# Substitutions in a minibinder against an Eikenella transposase

The target was a transposase from Eikenella, possibly a single domain of it.

Target sequence: MIDSDKELIHNQKLLQTISGVGKTTAAWLLSVLVDIDKFENSKKLISYLGLSPVIKDSGTSVRQAKISKMGDKKVRKALYYPARAACLRSKLWRPWFEQKIKQGKHPKQVYILMMCKIVKYAYAVIKTGQPFDENRHKPA

Starting minibinder: MDEEEEEEFEEDLEEYSDNTEAGREFEFKQLQIAFKYAVRFFKLYLESGDEDALELFLIYLSLFIRDGRDLAKAAQ

Co-folded model of the target and the binder:
């Protein structure tokens, strides 16, 4: 007896609680997450979308080959600008971004990491029905 | 500049781009969902006058148009 249209609007708003996620990104994420029950965890979803962190470990071509298939062009385009905006303008993510740059990471690498974080948090808020909580989801 | 950074990102996408059957099926599925949601929210707007529903209709319609163009280009 739950109105599914109201649930979609609620989930849209839940996704927008994630720092750096606006209305267009939330709409795209929700369309991806219609099949959330097919994914055991967020790692499976990230893998399905073809997203992975850039790996600087040289020495095995097998790992580099998997990195070379870093997701569908459309998936990366849908998440790249939200991730960049989050890294550059979010009060939560800007310090994290700056720390990664200080460690020697290239900004594009950190944007890809942020794309993975956005997917992880989107999975979490839809699965739990709870809004994004900065203290619960802060990086270790 | 932002435009130069964007071009570098686009070049990386093209280098790793893989136009597979699975990838096209994913994009087509997302296109169908975007259209389905656009219709649902437009209908909700007509029934209730809910301005949030109208906004969601416009967002999902724009996603449908954008993704449809990209998918049509890939099929050529």
């Amino acid at each position: 007896m739950i109105d599914s249209d109201k649930e979609l609007i609620h989930n849209q708003k839940l996704l927008q609680t994630i720092s750096g996620v606006g209305k267009t990104t939330a709409a795209w994420l929700l369309s991806v997450l219609v099949d959330i029950d097919k994914f055991e965890n967020s790692k499976k979803l990230i893998s399905y979308l073809g997203l992975s962190p850039v790996i600087k470990d040289s020495g095995t071509s097998v790992r580099q080959a998997k990195i070379s298939k870093m997701g569908d062009k459309k998936v990366r385009k849908a998440l790249y600008y939200p991730a960049r905006a989050a890294c550059l303008r979010s009060k939560l993510w800007r310090p994290w971004f700056e720390q990664k740059i200080k460690q020697g990471k290239h900004p594009k690498q950190v944007y890809i990491l942020m794309m993975c974080k956005i997917v992880k948090y989107a999975y979490a808020v839809i699965k739990t029905g709870q809004p994004f909580d900065e203290n619960r989801h802060k990086p270790a | 500049m932002d435009e130069e950074e964007e071009e570098e990102f686009e070049e990386d996408l093209e280098e790793y781009s893989d136009n597979t059957e699975a990838g096209r099926e994913f994009e087509f599925k997302q296109l169908q969902i975007a259209f389905k949601y656009a219709v649902r929210f437009f209908k909700l707007y007509l029934e209730s006058g809910d301005e949030d529903a109208l906004e969601l209709f416009l967002i999902y319609l724009s996603l449908f148009i954008r993704d449809g163009r990209d998918l049509a280009k890939a099929a050529q």

All structures and binding outcomes here were computed, not measured.

## Trial 1: E55D

Per the model, binding after E55D moved neither up nor down. In binder helix 3, Glu55 had packed against target Lys23 and formed a salt bridge with it. The shorter aspartate kept only the bridge, which apparently sufficed. The starting design remained the template, the best design so far.

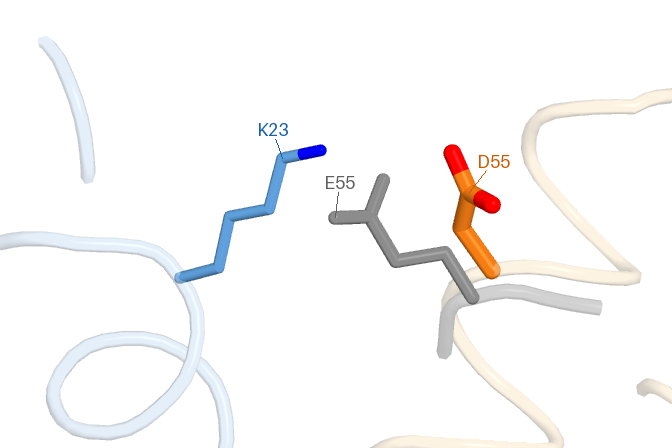
E55D beside target Lys23, with the old side chain gray, the new one orange and target residues blue. Throughout, dashed lines are the polar contacts of just the one model drawn; some don't hold up in repeat predictions, and the text doesn't count them.

## Trial 2: F26N

F26N was worth a look, because it severely impaired predicted binding. Phe26, in binder helix 2, had rested against target Tyr48, Leu49 and Val75. With asparagine, no reliable complex emerged, probably because a small polar amide suits this hydrophobic patch poorly.

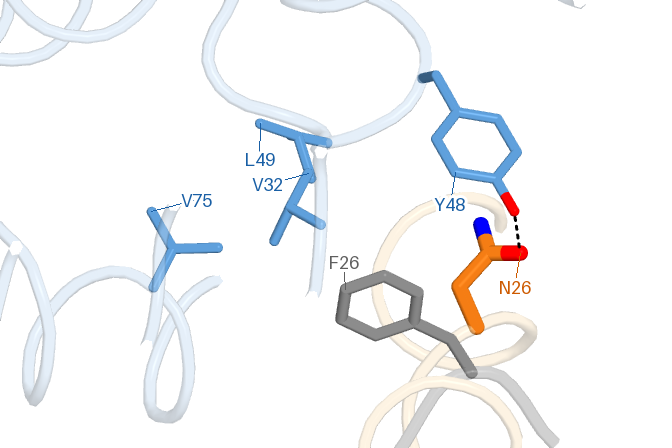
F26N with target Val32, Tyr48, Leu49 and Val75.

## Trial 3: Y16A

With Y16A, predicted affinity stayed about where it was. The binder's loop residue Tyr16 had leaned on target Ser68, whereas alanine only grazed target Lys69 and Asp72 in a shifted pose. The ring seemed to contribute little in this template.

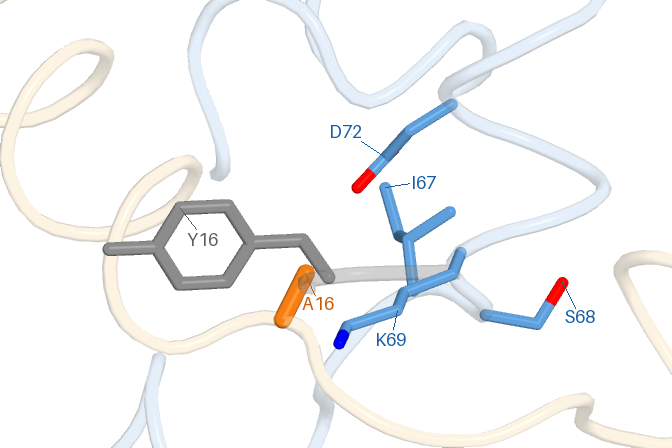
Y16A with target Ile67, Ser68, Lys69 and Asp72.

## Trial 4: L56F

It seemed that L56F left computed affinity much where it was. Like leucine, phenylalanine in binder helix 3 contacted target Ile9 and Gln12, and it also reached target Lys13. The binder shifted, gaining some contacts elsewhere but losing the packing of its Asp67 against target Lys74, so the effects may have canceled.

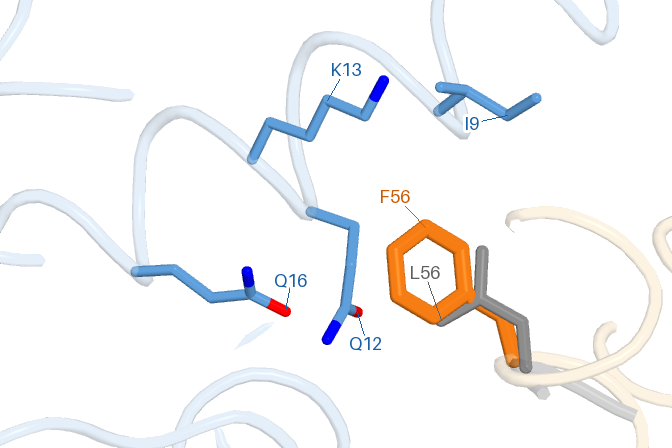
L56F with target Ile9, Gln12, Lys13 and Gln16.

## Trial 5: L13F/E14G

L13F/E14G versus the template: stronger predicted binding. In the binder's loop, Leu13 had lain against target Arg76, while Phe13 settled on target Leu51, Ser52 and Ile112. Position 14 made little contact before or after. As the pose changed, binder Glu6 gained a salt bridge to target Lys117 and binder Phe9 met target Pro53.

The ring may have found a better nonpolar seat, and glycine may have let the loop bend, but neither was tested alone. This variant became the template.

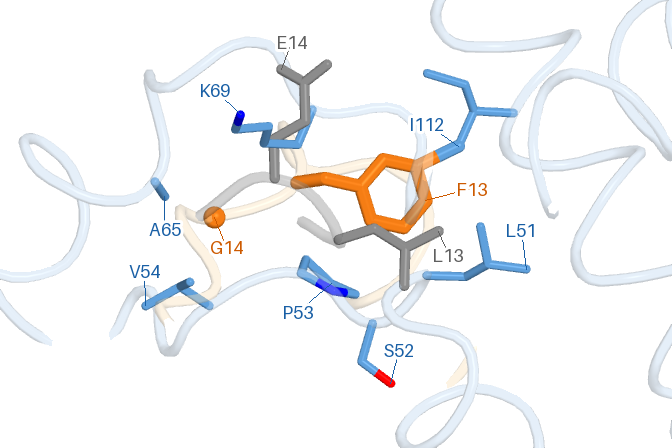
L13F/E14G near target Leu51, Ser52 and Ile112, with the old binder laid onto the new pose.

## Trial 6: L63F

Per the model, binding after L63F moved upward. Leu63, in binder helix 3, had touched target Ala27 and Trp28. Phenylalanine kept both and added target Thr24, which binder Ile59 now also reached. The broader ring probably filled this surface more completely. L63F joined L13F/E14G in the template.

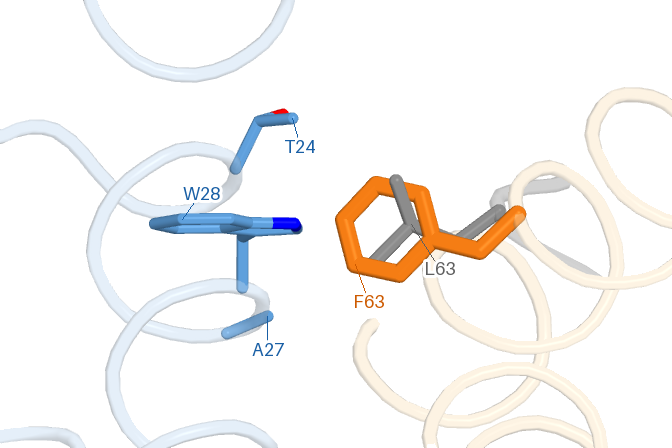
L63F with target Thr24, Ala27 and Trp28.

## Trial 7: R40Q

R40Q merited a look, because it impaired modelled binding. From binder helix 2, Arg40 had hydrogen-bonded to target Ser4 and formed a salt bridge with target Asp5. Glutamine managed only a hydrogen bond to Asp5, suggesting that arginine's charge and reach mattered.

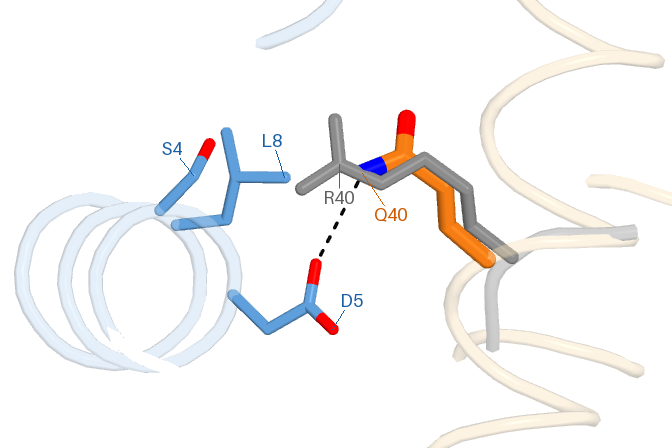
R40Q with target Ser4, Asp5 and Leu8.

## Trial 8: E6P

With E6P, expected affinity stayed roughly the same. Glu6, in binder helix 1, lost its salt bridge to target Lys117, and proline merely brushed target Pro53, Leu113 and Cys116. Binder Phe13 gained contact with target Tyr80 in the altered pose, perhaps compensating. The template kept Glu6.

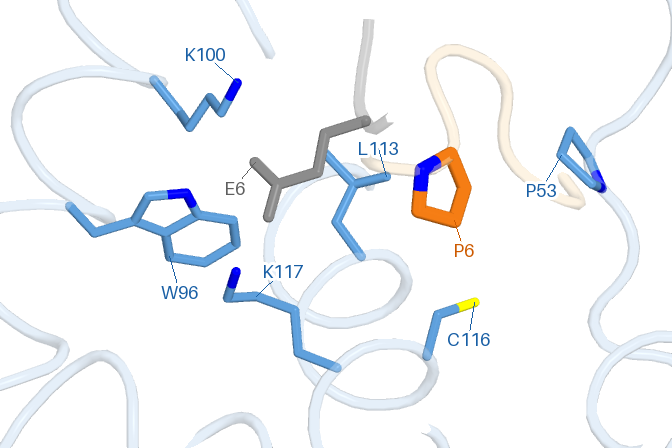
E6P with target Pro53, Leu113, Cys116 and Lys117.

## Trial 9: N19F/I59A

It seemed that N19F/I59A left predicted affinity far lower. The binder's loop residue Asn19 had scarcely met target Ser68 and Lys69, while Ile59 in helix 3 had packed against target Lys23 and Thr24. The variant could not be placed with confidence. Lost isoleucine packing was a plausible cause, though the new ring could also have interfered.

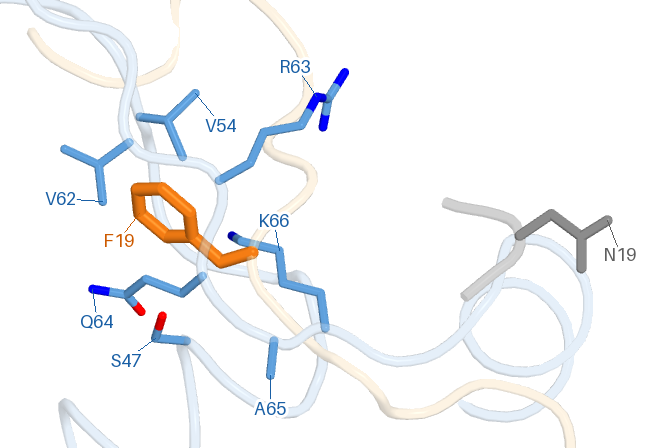
N19F near target Val54, Gln64, Ala65 and Lys66, with the variant laid onto the earlier design's pose.

## Trial 10: L44H/R66E

L44H/R66E versus the template: about equivalent in the model. In binder helix 2, histidine replaced a marginal leucine, packing against target Ile2 and Asp5 and hydrogen-bonding to the latter. In helix 3, glutamate exchanged Arg66's like-charge proximity to target Lys74 for a salt bridge with target Lys77. However, binder Phe9 left target Pro53 and binder Phe26 left target Ile67, possibly offsetting those gains.

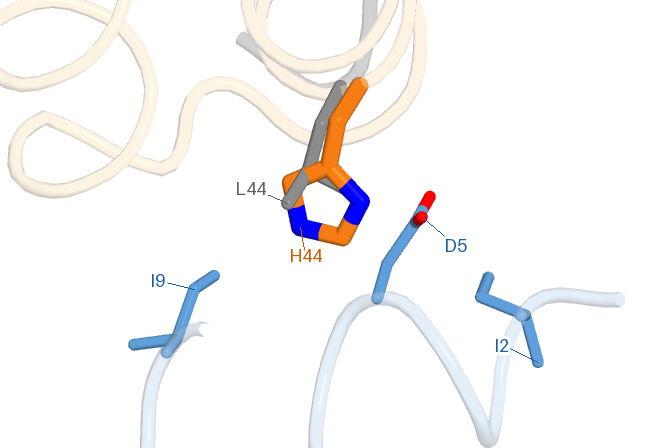
L44H with target Ile2, Asp5 and Ile9.

## Trial 11: D12L/D18H

Per the model, binding after D12L/D18H moved downward. Asp12, in binder helix 1, had hydrogen-bonded to the backbone of target Lys56. Leucine's side chain cannot do that, and it lay against target Lys108 and Ile112 in a shifted pose. Loop position 18 stayed peripheral. The lost bond may have contributed, but the substitutions were not separated.

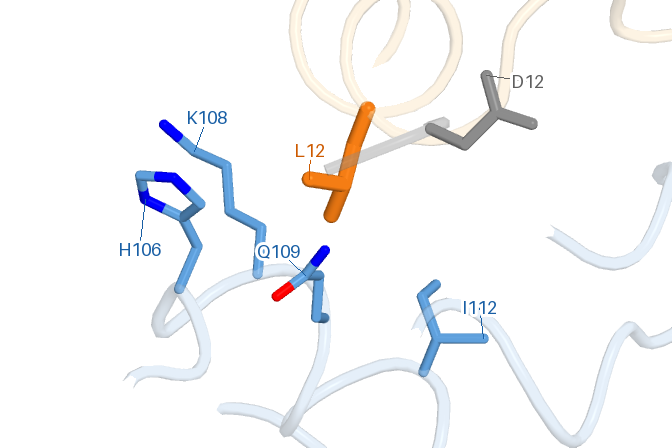
D12L near target His106, Lys108, Gln109 and Ile112, with the old binder laid onto the new pose.

## Trial 12: K29M

K29M was worth a look, because it weakened computed binding. Lys29, in binder helix 2, had formed a salt bridge with target Asp35 despite the nearby positive charge of target Lys38. Neutral methionine only skimmed target Tyr48. The attraction had apparently outweighed the repulsion.

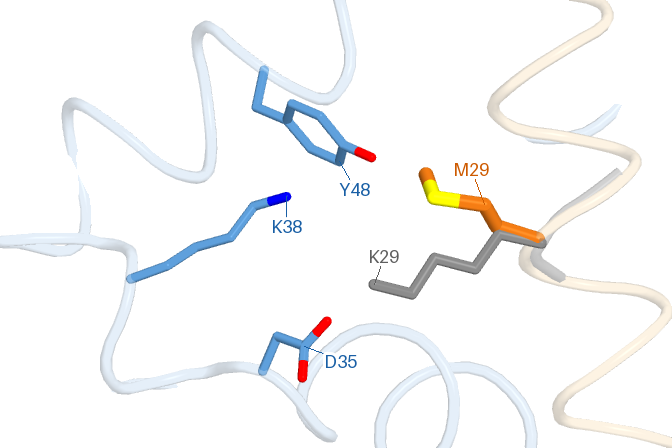
K29M with target Asp35, Lys38 and Tyr48.

## Trial 13: S17W

With S17W, modelled affinity held about steady. The binder's loop residue Ser17 had hardly reached target Lys69, whereas tryptophan lay against target Leu49, Gly50 and Asp72. New backbone hydrogen bonds joined the loop to target Ser52 and Gly71, while binder Phe26 lost target Ile67. The contacts did not clearly explain why nothing was gained, and Ser17 was kept.

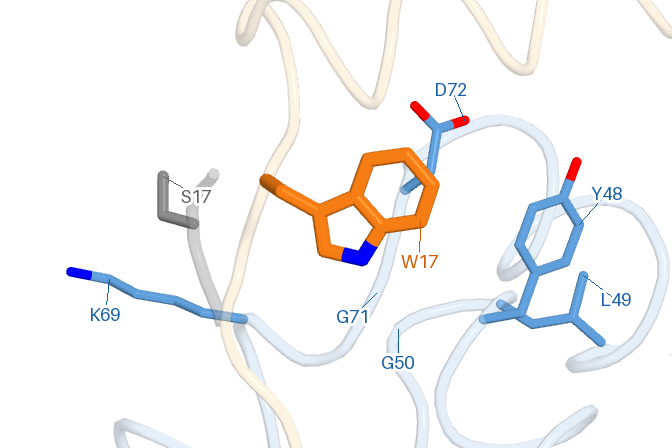
S17W with target Leu49, Gly50, Lys69 and Asp72.

## Trial 14: D18E/F26L

It seemed that D18E/F26L left expected affinity much lower. Binder loop position 18 went from faint contact to nothing consistent. In helix 2, Phe26 had spanned target Val32, Tyr48, Leu49, Ile67 and Val75, but leucine retained only Tyr48. Although D18E was also present, this suggested that the patch needed a broad side chain as well as a hydrophobic one.

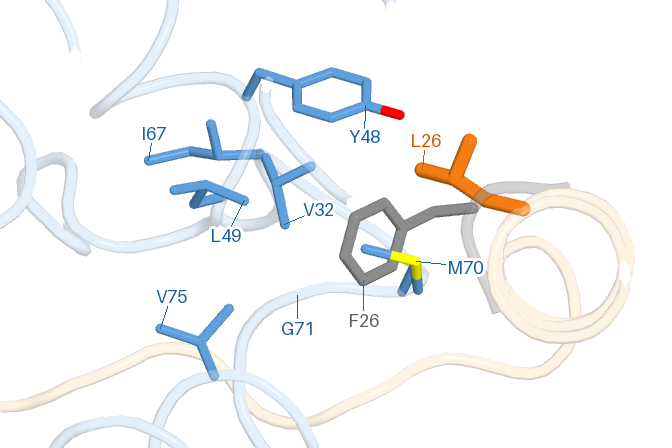
F26L with target Val32, Tyr48, Leu49, Ile67 and Val75.

## Trial 15: F26I/D70K

F26I/D70K versus the template: far weaker predicted binding. Isoleucine at binder position 26 likewise reached only target Tyr48. In binder helix 3, Asp70's salt bridge to target Lys74 gave way to a lysine near the like-charged target Lys77. Lost packing and reversed charge could both have contributed.

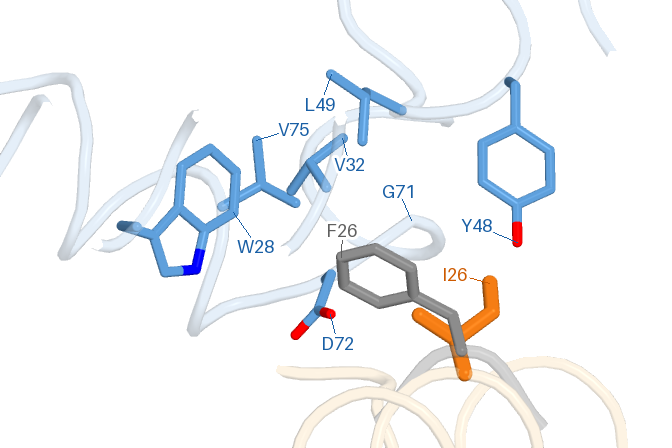
F26I with target Val32, Tyr48, Leu49 and Val75.

## Trial 16: I59D

Per the model, binding after I59D moved sharply downward. Binder Ile59 had rested on target Lys23 and Thr24, and aspartate yielded no dependable complex. A neighboring lysine might seem to invite an acid, but its long stem also offers nonpolar surface, which isoleucine probably used.

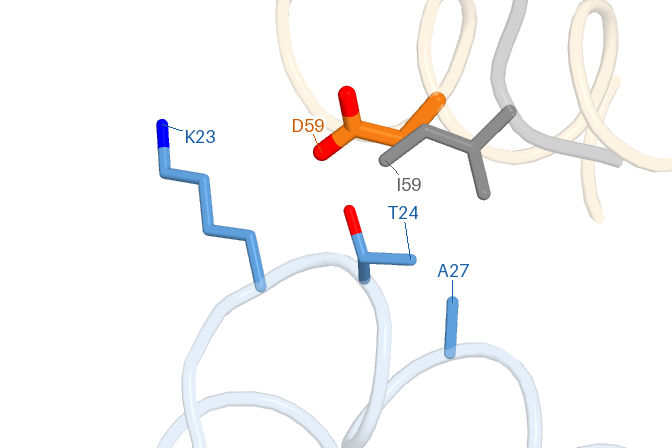
I59D with target Lys23, Thr24 and Ala27.

## Trial 17: M1I/I59Y

M1I/I59Y deserved a look, because it greatly impaired modelled binding. Binder Met1 had hydrogen-bonded to target Lys120 through its backbone, which isoleucine could in principle also do. Tyrosine may have been too bulky for binder position 59, against target Lys23 and Thr24. With no trustworthy pose and both positions changed, that remained an inference.

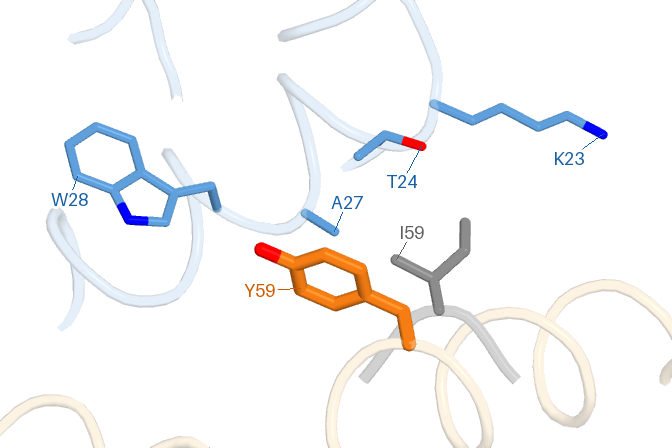
I59Y with target Lys23, Thr24, Ala27 and Trp28.

## Trial 18: K29N/D70Q

With K29N/D70Q, predicted affinity fell. Binder Asn29 made no lasting contact in place of the salt bridge to target Asp35, and binder Gln70 only grazed target Lys74, the former partner of Asp70. Neutral amides apparently could not replace these charge pairs, though the share of position 70 was unclear, since K29M alone had also lowered computed binding.

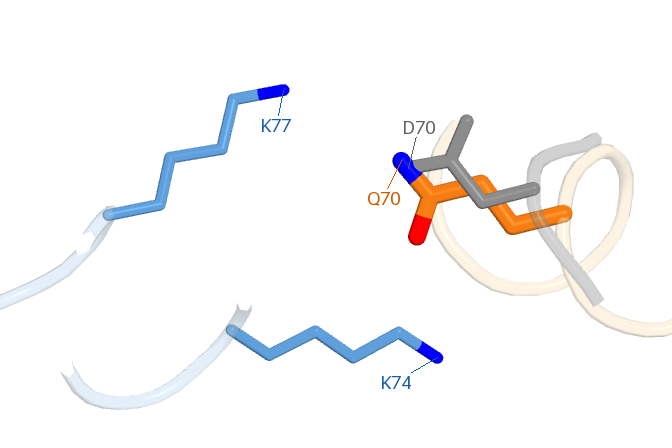
D70Q with target Lys74 and Lys77.

## Trial 19: E55P/L56R

It seemed that E55P/L56R left computed affinity far lower. In binder helix 3, Pro55 gave up the salt bridge and nearly all contact with target Lys23. Arg56 kept leucine's packing against target Gln12 and added a hydrogen bond to target Gln16. Proline may have distorted the helix, or arginine may have suited this lysine-rich surface poorly.

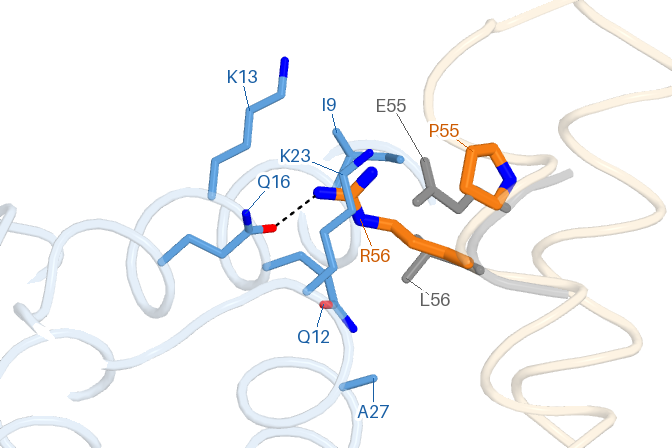
E55P/L56R with target Gln12, Lys13, Gln16 and Lys23.

## The resulting design

The best design carried L13F/E14G/L63F. Its interface was modelled with confidence, and its predicted binding was far better than that of the starting design.

Final sequence: MDEEEEEEFEEDFGEYSDNTEAGREFEFKQLQIAFKYAVRFFKLYLESGDEDALELFLIYLSFFIRDGRDLAKAAQ

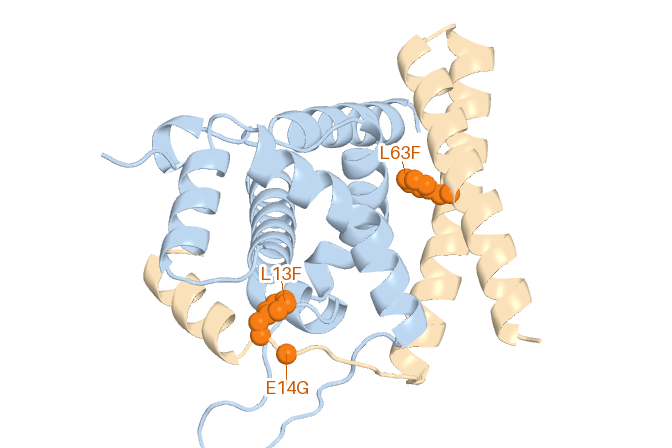
The final complex, with the target pale blue, the binder pale orange and side chains that differ from the start as orange spheres.

## What this target wants from a binder

The predictions favored well-fitted nonpolar side chains: binder Phe26 on the patch around target Tyr48, Leu49 and Val75, binder Ile59 against target Lys23 and Thr24, and binder Phe63 across target Thr24, Ala27 and Trp28. Binder Phe13, near target Leu51 and Ile112, was favored as a pair with Gly14.

They also favored positive charges at binder positions 29 and 40, facing target Asp35 and Asp5. Acidic residues at binder positions 55 and 70, facing target Lys23 and Lys74, and binder Asp12 at the target Lys56 backbone looked worth keeping, though they were removed only alongside other substitutions.

The predictions argued against shrinking Phe26, replacing Ile59, neutralizing Lys29 or Arg40, and combining proline at 55 with arginine at 56. Extra contacts at binder positions 17, 44 and 56 brought no net computed gain, so the designs that fared best added packing while holding on to the main anchors.